Engineer: What surface of the target, a DUF2511 domain-containing protein, does this minibinder cover?

Analyst: An exposed strand, with neighbouring loops and helices. The structures and outcomes here are all computed, with no affinity measurement behind them.

Engineer: The target sequence is MKRKLFLALLLTISFGASSAEKTQDLDGAKFGKDWPLTFEKAKISCVNRAYAFVYDIKTDDRYPLNGMARDAVKSGKMEGSNLDDVWKDNPDYEGVKISISPLIDAATELCN

The starting binder is QEHDYYLLVEIVRLKNGNWRVRFLDLEIPDIEAEDLEEVRRLAEEVAEENGFPGYRLFESKKAA

Backbone model:
């Protein structure tokens, strides 16, 4: 009878004051031209096994990486700044950004 | 509108000169496009049909 225990666990997490956040530091200098952000010292995170973010370590500003985090920030449910403000253009093609996939992949790995 | 954020679209240049197009946050199979003009038209159409205010393209260099 796993459904009752699962529901009880979910309710406990939903009513708890704490949240789980796993983080990892990244140094943009090690990525060279493949680094997609305007700041080099970053921290990726996953909040509550679902919301992926990247922080600028110098300012402590955070930017949503995955769809769940982007939606939560836009709706005001979670704090975050607009990723477009810090997302570098790819000079090779008009209207194309440098890949954010390495950051998304690394942050979502933290969600496991 | 269903979404408050832009649709993220990963593009990868293929050996044959075409583009592989992947739509993040959607359950749509990858699509092959012949040039960036086609990529832009496709991304705009998918964004509109799925309730996004627009899209953002980014290029990945997939080695594996």
């Amino acid at each position: 009878m796993k459904r009752k225990l699962f529901l009880a666990l979910l309710l406990t997490i939903s009513f708890g004051a704490s949240s789980a956040e796993k983080t990892q530091d990244l140094d943009g200098a090690k990525f060279g031209k493949d680094w997609p952000l305007t700041f080099e010292k970053a921290k990726i995170s996953c909040v509550n096994r679902a919301y992926a973010f990247v922080y600028d370590i110098k300012t402590d500003d955070r930017y949503p990486l995955n769809g769940m985090a982007r939606d939560a920030v836009k709706s005001g449910k979670m704090e975050g700044s607009n990723l477009d403000d810090v997302w570098k253009d790819n000079p090779d093609y008009e209207g194309v950004k440098i890949s954010i996939s390495p950051l998304i992949d690394a942050a979502t790995e933290l969600c496991n | 509108q269903e979404h408050d954020y832009y649709l993220l679209v990963e593009i990868v240049r293929l050996k044959n000169g075409n583009w592989r197009v992947r739509f993040l946050d959607l359950e749509i199979p990858d699509i092959e496009a012949e040039d960036l003009e086609e990529v832009r038209r496709l991304a705009e159409e998918v964004a509109e049909e799925n309730g996004f205010p627009g899209y953002r393209l980014f290029e990945s260099k997939k080695a594996a």

How does the binder sit?

Analyst: Its fourth strand pairs with the target's strand at Lys97 and Ser99. Binder Leu8 and Phe58 lie against target Trp87, and an early binder loop reaches the target helix carrying Arg70.

Engineer: What does Arg22→Val + Asp25→Ser do to the binder?

Analyst: It comes out far behind in the prediction. Loop residue Asp25 gives up its salt bridge with target Arg70, which neutral serine cannot replace, and strand position 22 loses a faint contact with target Ser101. The lost charge pair may matter, but the edits aren't separated.

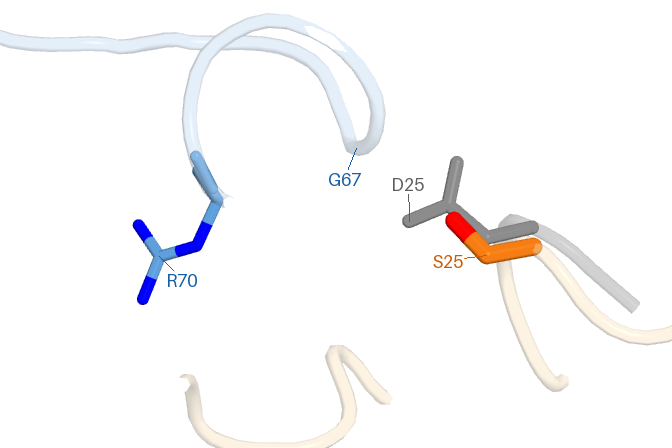
Asp25→Ser near target Gly67 and Arg70, with the old side chain gray, the new one orange and target residues blue. The close-ups each come from a single predicted structure, whose polar contacts are dashed; only those that persist from model to model count as bonds in the text.

Engineer: And Asp4→Asn + Glu59→Ala?

Analyst: The modelled interface improves greatly, making this the working design. In the loop, Asp4 only grazes target Lys74, whereas Asn4 rests against it and hydrogen-bonds to target Asp71, plausibly easier without a negative charge. On the pairing strand, Ala59 sheds glutamate's contacts with target Asn90 and Tyr93 but keeps the backbone bonds. Either edit could drive the gain.

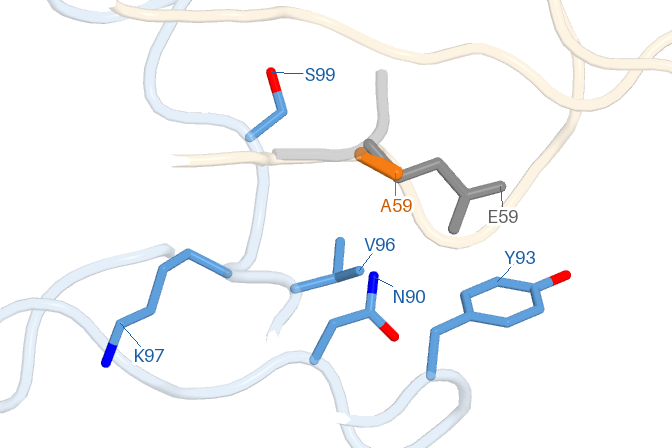
Glu59→Ala beside target Asn90, Tyr93, Lys97 and Ser99.

Engineer: From there, Tyr5→Ile + Ala59→Phe?

Analyst: That is a much poorer predicted binder. Ile5 loses tyrosine's contacts with target Gly67 and Asp71. Phe59 reaches target Tyr93 and Val96, but its backbone bond to Lys97 goes and the pose shifts, suggesting the ring disturbs strand pairing.

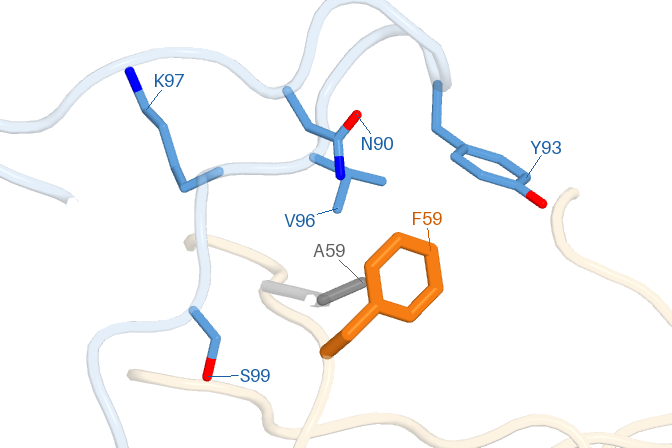
Ala59→Phe beside target Tyr93, Val96 and Lys97.

Engineer: What about Leu8→Phe + Ala59→Leu?

Analyst: It is predicted to bind far more weakly. On the first strand, Phe8 adds contacts with target Leu83 and Ile104. Leu59 meets target Tyr93 and Val96 but loses the Lys97 backbone bond, and binder Asn4 leaves target Asp71. Extra hydrophobic contact apparently doesn't compensate.

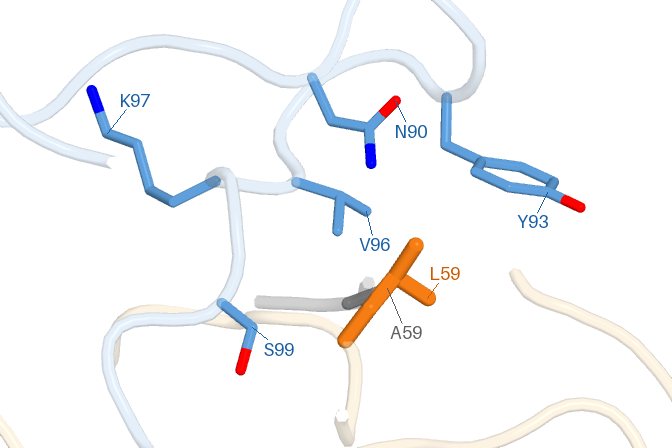
Ala59→Leu with target Tyr93, Val96 and Lys97.

Engineer: How does Arg40→Phe + Phe58→Arg fare?

Analyst: Far behind in the prediction, with a placement too uncertain to read new contacts from. The edits remove helix residue Arg40's hydrogen bond to the target's Glu94 backbone and Phe58's ring from beside target Trp87 and Ile100. A charge probably suits that greasy patch badly.

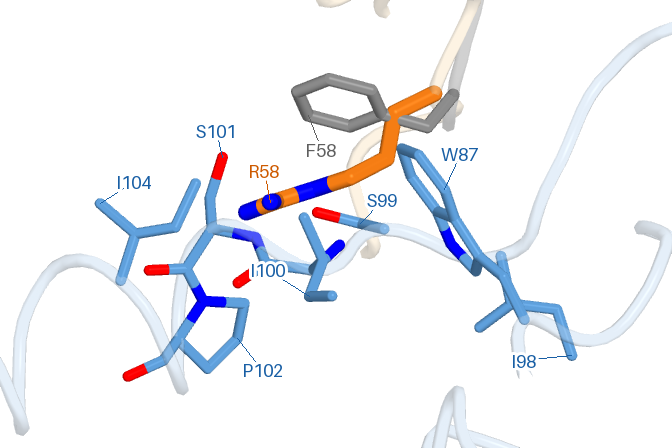
Phe58→Arg, laid onto the earlier design's pose, near target Trp87 and Ile100.

Engineer: Tyr5→Phe + Ala59→Val?

Analyst: The modelled interface deteriorates sharply. Phe5, lacking the hydroxyl, trades target Gly67 for Lys74. Val59 keeps its backbone bonds and adds contact with target Asn90, Tyr93 and Val96, but binder Asn4 loses target Asp71. Intact pairing alone seems insufficient.

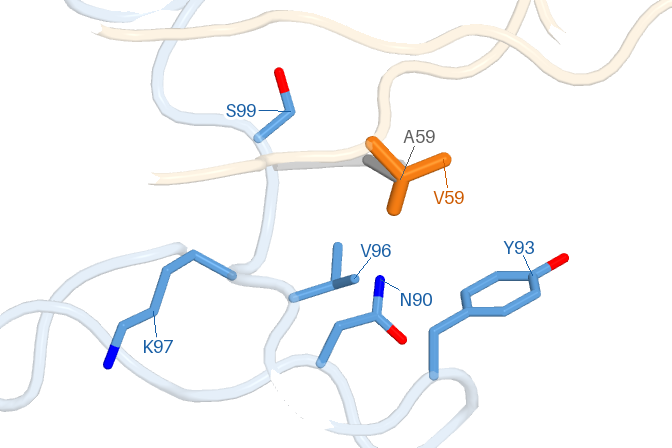
Ala59→Val among target Asn90, Tyr93 and Val96.

Engineer: And Asp25→Asn + Ala59→Thr?

Analyst: The pair is expected to hurt badly. Position 25 loses its charge and a light touch on target Gly67. Thr59 stays paired and meets target Tyr93, while binder Asn4 again leaves target Asp71. Larger residues at 59 may unsettle the distant loop, though each comes with another edit.

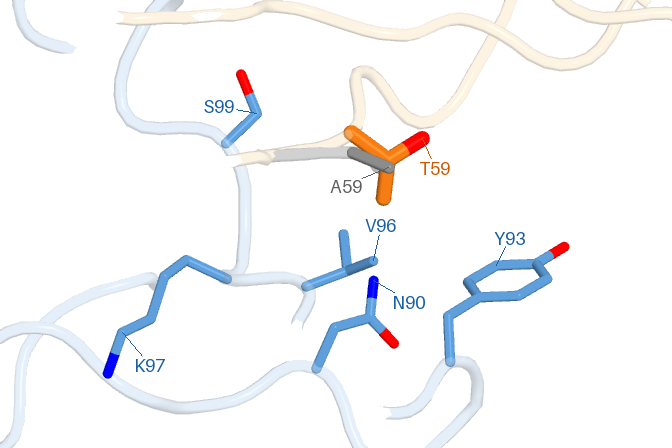
Ala59→Thr beside target Tyr93, Lys97 and Ser99.

Engineer: What happens with Tyr6→His + Leu36→Glu?

Analyst: Predicted binding is much weaker. His6 lacks the backbone hydrogen bond that Tyr6 makes to target Arg70. On the binder's helix, Glu36 hardly reaches target Tyr93, whose ring presumably prefers leucine's nonpolar surface.

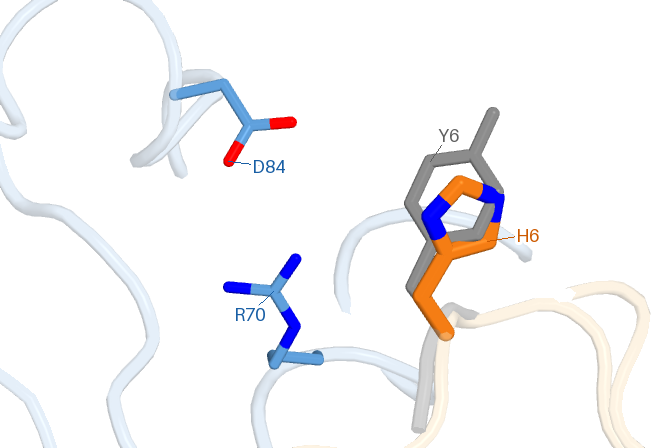
Tyr6→His near target Arg70 and Asp84.

Engineer: Asn4→Asp + Phe58→Met?

Analyst: The prediction is about level, so the working design stays. Asp4 still touches target Lys74 and bonds to Asp71, now through backbone. Flexible, nonpolar Met58 covers target Trp87, Lys97, Ser99 and Ile100 as phenylalanine does, so a ring appears dispensable.

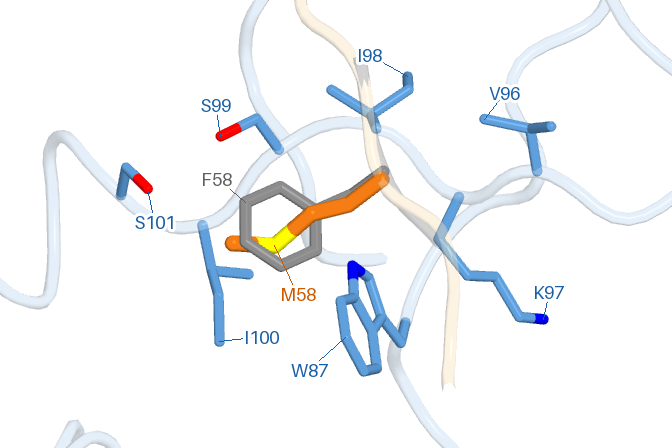
Phe58→Met against target Trp87, Lys97, Ser99 and Ile100.

Engineer: How about Asn4→Glu + Ala59→Leu?

Analyst: It falls well behind in the prediction. The longer, acidic Glu4 keeps no stable hold on target Asp71 or Lys74. Leu59 again gains target Tyr93 and Val96 while losing the Lys97 backbone bond, which points to leucine fitting this strand poorly.

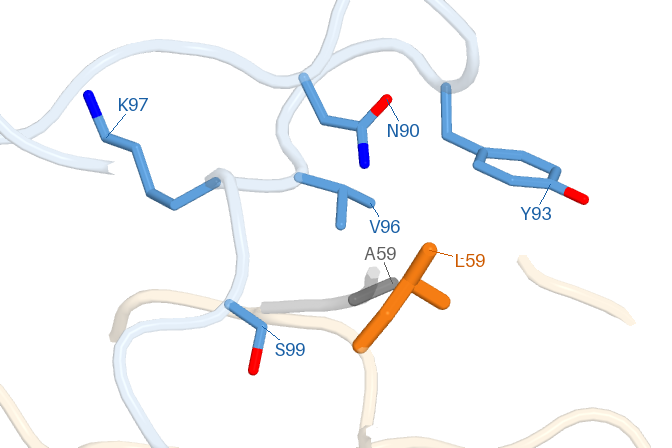
Ala59→Leu near target Tyr93, Val96 and Lys97.

Engineer: Arg13→Glu + Ser60→Gly?

Analyst: Predicted binding is essentially unchanged, and neither edit is kept. On the first strand, Glu13 turns a faint contact with target Tyr93 into a hydrogen bond, perhaps too exposed to add much. Loop residue Gly60 skims target Ser99, as serine does.

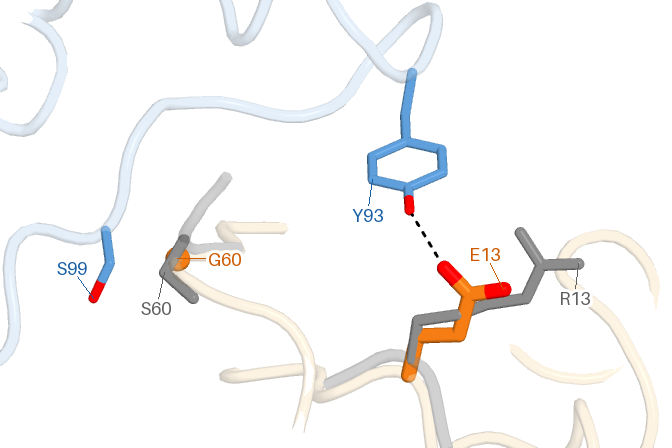
Arg13→Glu + Ser60→Gly with target Tyr93 and Ser99.

Engineer: What of Leu8→Val + Lys61→Tyr?

Analyst: That is a poorer predicted binder. Shorter Val8 keeps target Arg70 but no longer reaches Trp87. Loop residue Tyr61 swaps glancing contacts with target Lys33 and Asp34 for hydrogen bonds to Asn90 and Asp92. These may not offset the lost packing and binder Asn4's departure from target Asp71.

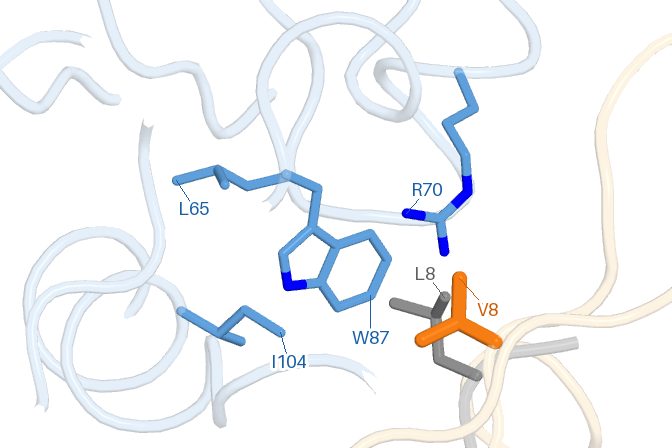
Leu8→Val near target Arg70 and Trp87.

Engineer: And Phe58→Trp + Ser60→Tyr?

Analyst: The modelled interface deteriorates greatly. Trp58 adds target Ile104 and a hydrogen bond to Ser101, and Tyr60 settles against target Ser99 and Pro102. But binder Leu8 loses target Trp87, so the added bulk may displace existing packing.

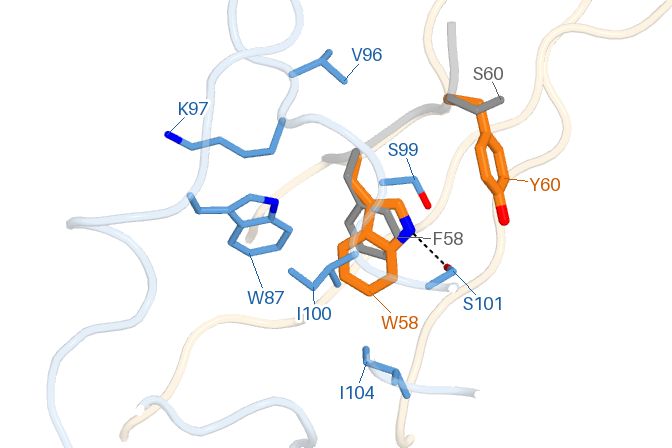
Phe58→Trp + Ser60→Tyr with target Trp87, Ser99, Ser101 and Ile104.

Engineer: Asn4→Ala + Phe58→Leu?

Analyst: It is predicted to bind more weakly. Ala4 touches target Lys74 but has no amide to bond with Asp71. Leu58 keeps target Trp87 and Ser99 while losing Lys97 and Ile100, perhaps for lack of reach.

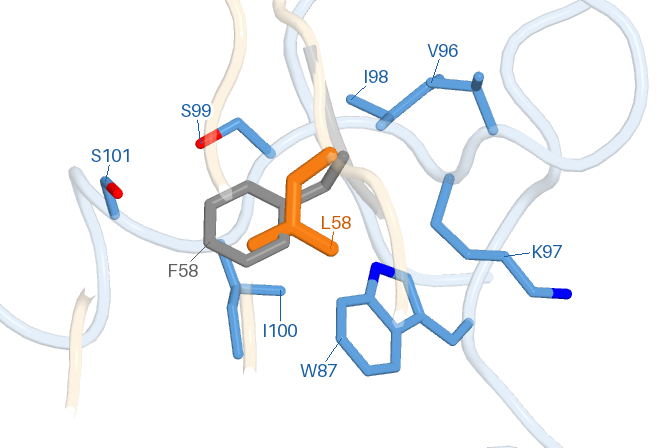
Phe58→Leu beside target Trp87, Lys97, Ser99 and Ile100.

Engineer: How does Glu10→Arg + Arg56→Trp do?

Analyst: It is expected to hurt considerably. On the first strand, Arg10 retains glutamate's hydrogen bond to target Ser101. On the fourth, Trp56 still touches target Trp87 but replaces a salt bridge to Asp84 with a neutral hydrogen bond. That loss or the charge reversal at 10 could be responsible.

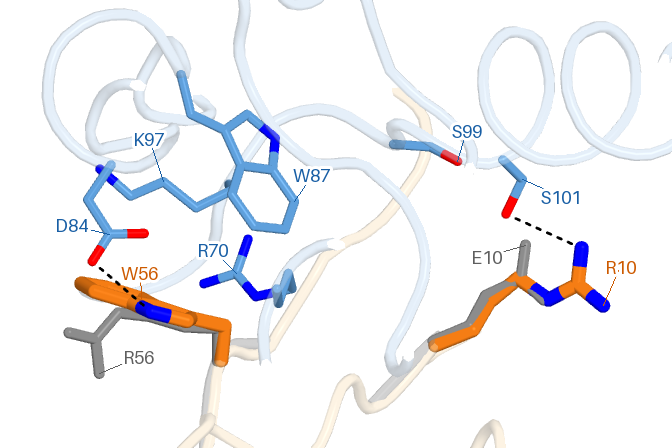
Glu10→Arg + Arg56→Trp with target Asp84, Trp87 and Ser101.

Engineer: Tyr5→Gln + Leu36→Trp?

Analyst: This is a far poorer predicted binder. Gln5 hydrogen-bonds to target Arg70 but gives up Gly67 and Asp71, and binder Asn4 loses Asp71 too. Trp36 adds target Val96 to its Tyr93 contact. Tyrosine's broad ring may help seat the loop.

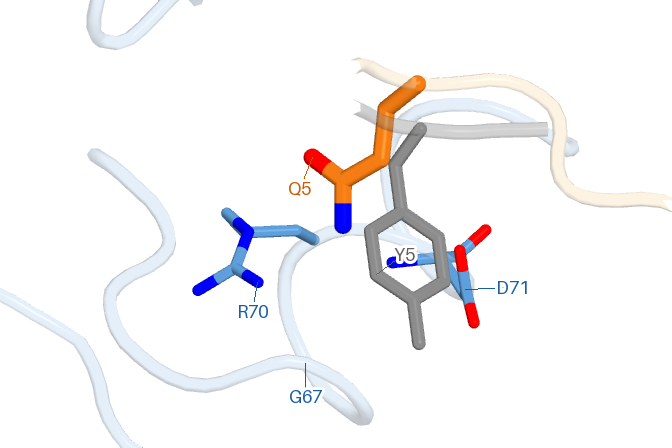
Tyr5→Gln beside target Gly67, Arg70 and Asp71.

Engineer: And Phe58→Met + Ser60→Ala?

Analyst: It comes out ahead in the prediction and becomes the working design. Met58 keeps phenylalanine's partners, Ala60 only brushes target Ser99 as serine does, and binder Glu10 gains a hydrogen bond to Ser99. That bond also appears in designs that don't improve, so the contacts leave the gain largely unexplained.

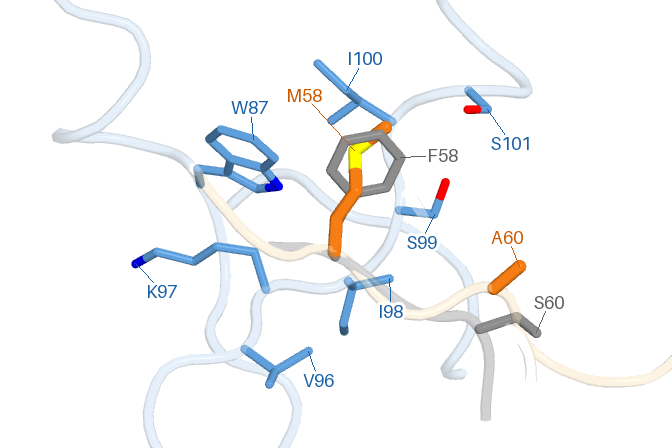
Phe58→Met + Ser60→Ala with target Trp87, Ser99 and Ile100.

Engineer: Which design is best overall?

Analyst: That one, carrying Asp4→Asn + Phe58→Met + Glu59→Ala + Ser60→Ala. It is predicted to bind much more tightly than the start, with a confidently modelled interface.

Its sequence is QEHNYYLLVEIVRLKNGNWRVRFLDLEIPDIEAEDLEEVRRLAEEVAEENGFPGYRLMAAKKAA

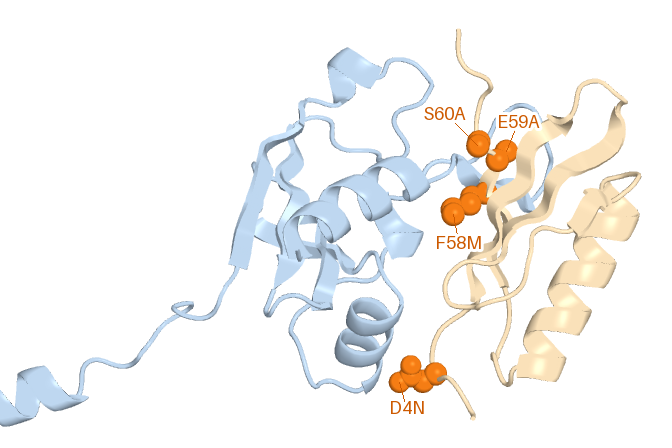
The final complex, with the target pale blue, the binder pale orange and side chains that differ from the start as orange spheres.

Engineer: So what does this target want from a binder?

Analyst: The predictions favor backbone pairing of binder positions 57 and 59 with the target strand at Lys97 and Ser99, with small side chains at 59 and 60. Target Trp87 and Ile100 suit leucine at 8 and methionine or phenylalanine at 58, and target Tyr93 suits leucine at 36.

Around that core, they favor Asn4 bonding to target Asp71, Tyr5 and Tyr6 at the Arg70 helix, and Glu10 bonding to target Ser99 and Ser101. Asp25 and Arg56 supply opposite charges for target Arg70 and Asp84, and Arg40 holds the target's Glu94 backbone.

Since edits come in pairs, individual preferences remain inferences. Still, the predictions argue against anything larger than alanine at 59, tryptophan or arginine at 58, removing the salt bridges, and adding bulk that costs existing contacts.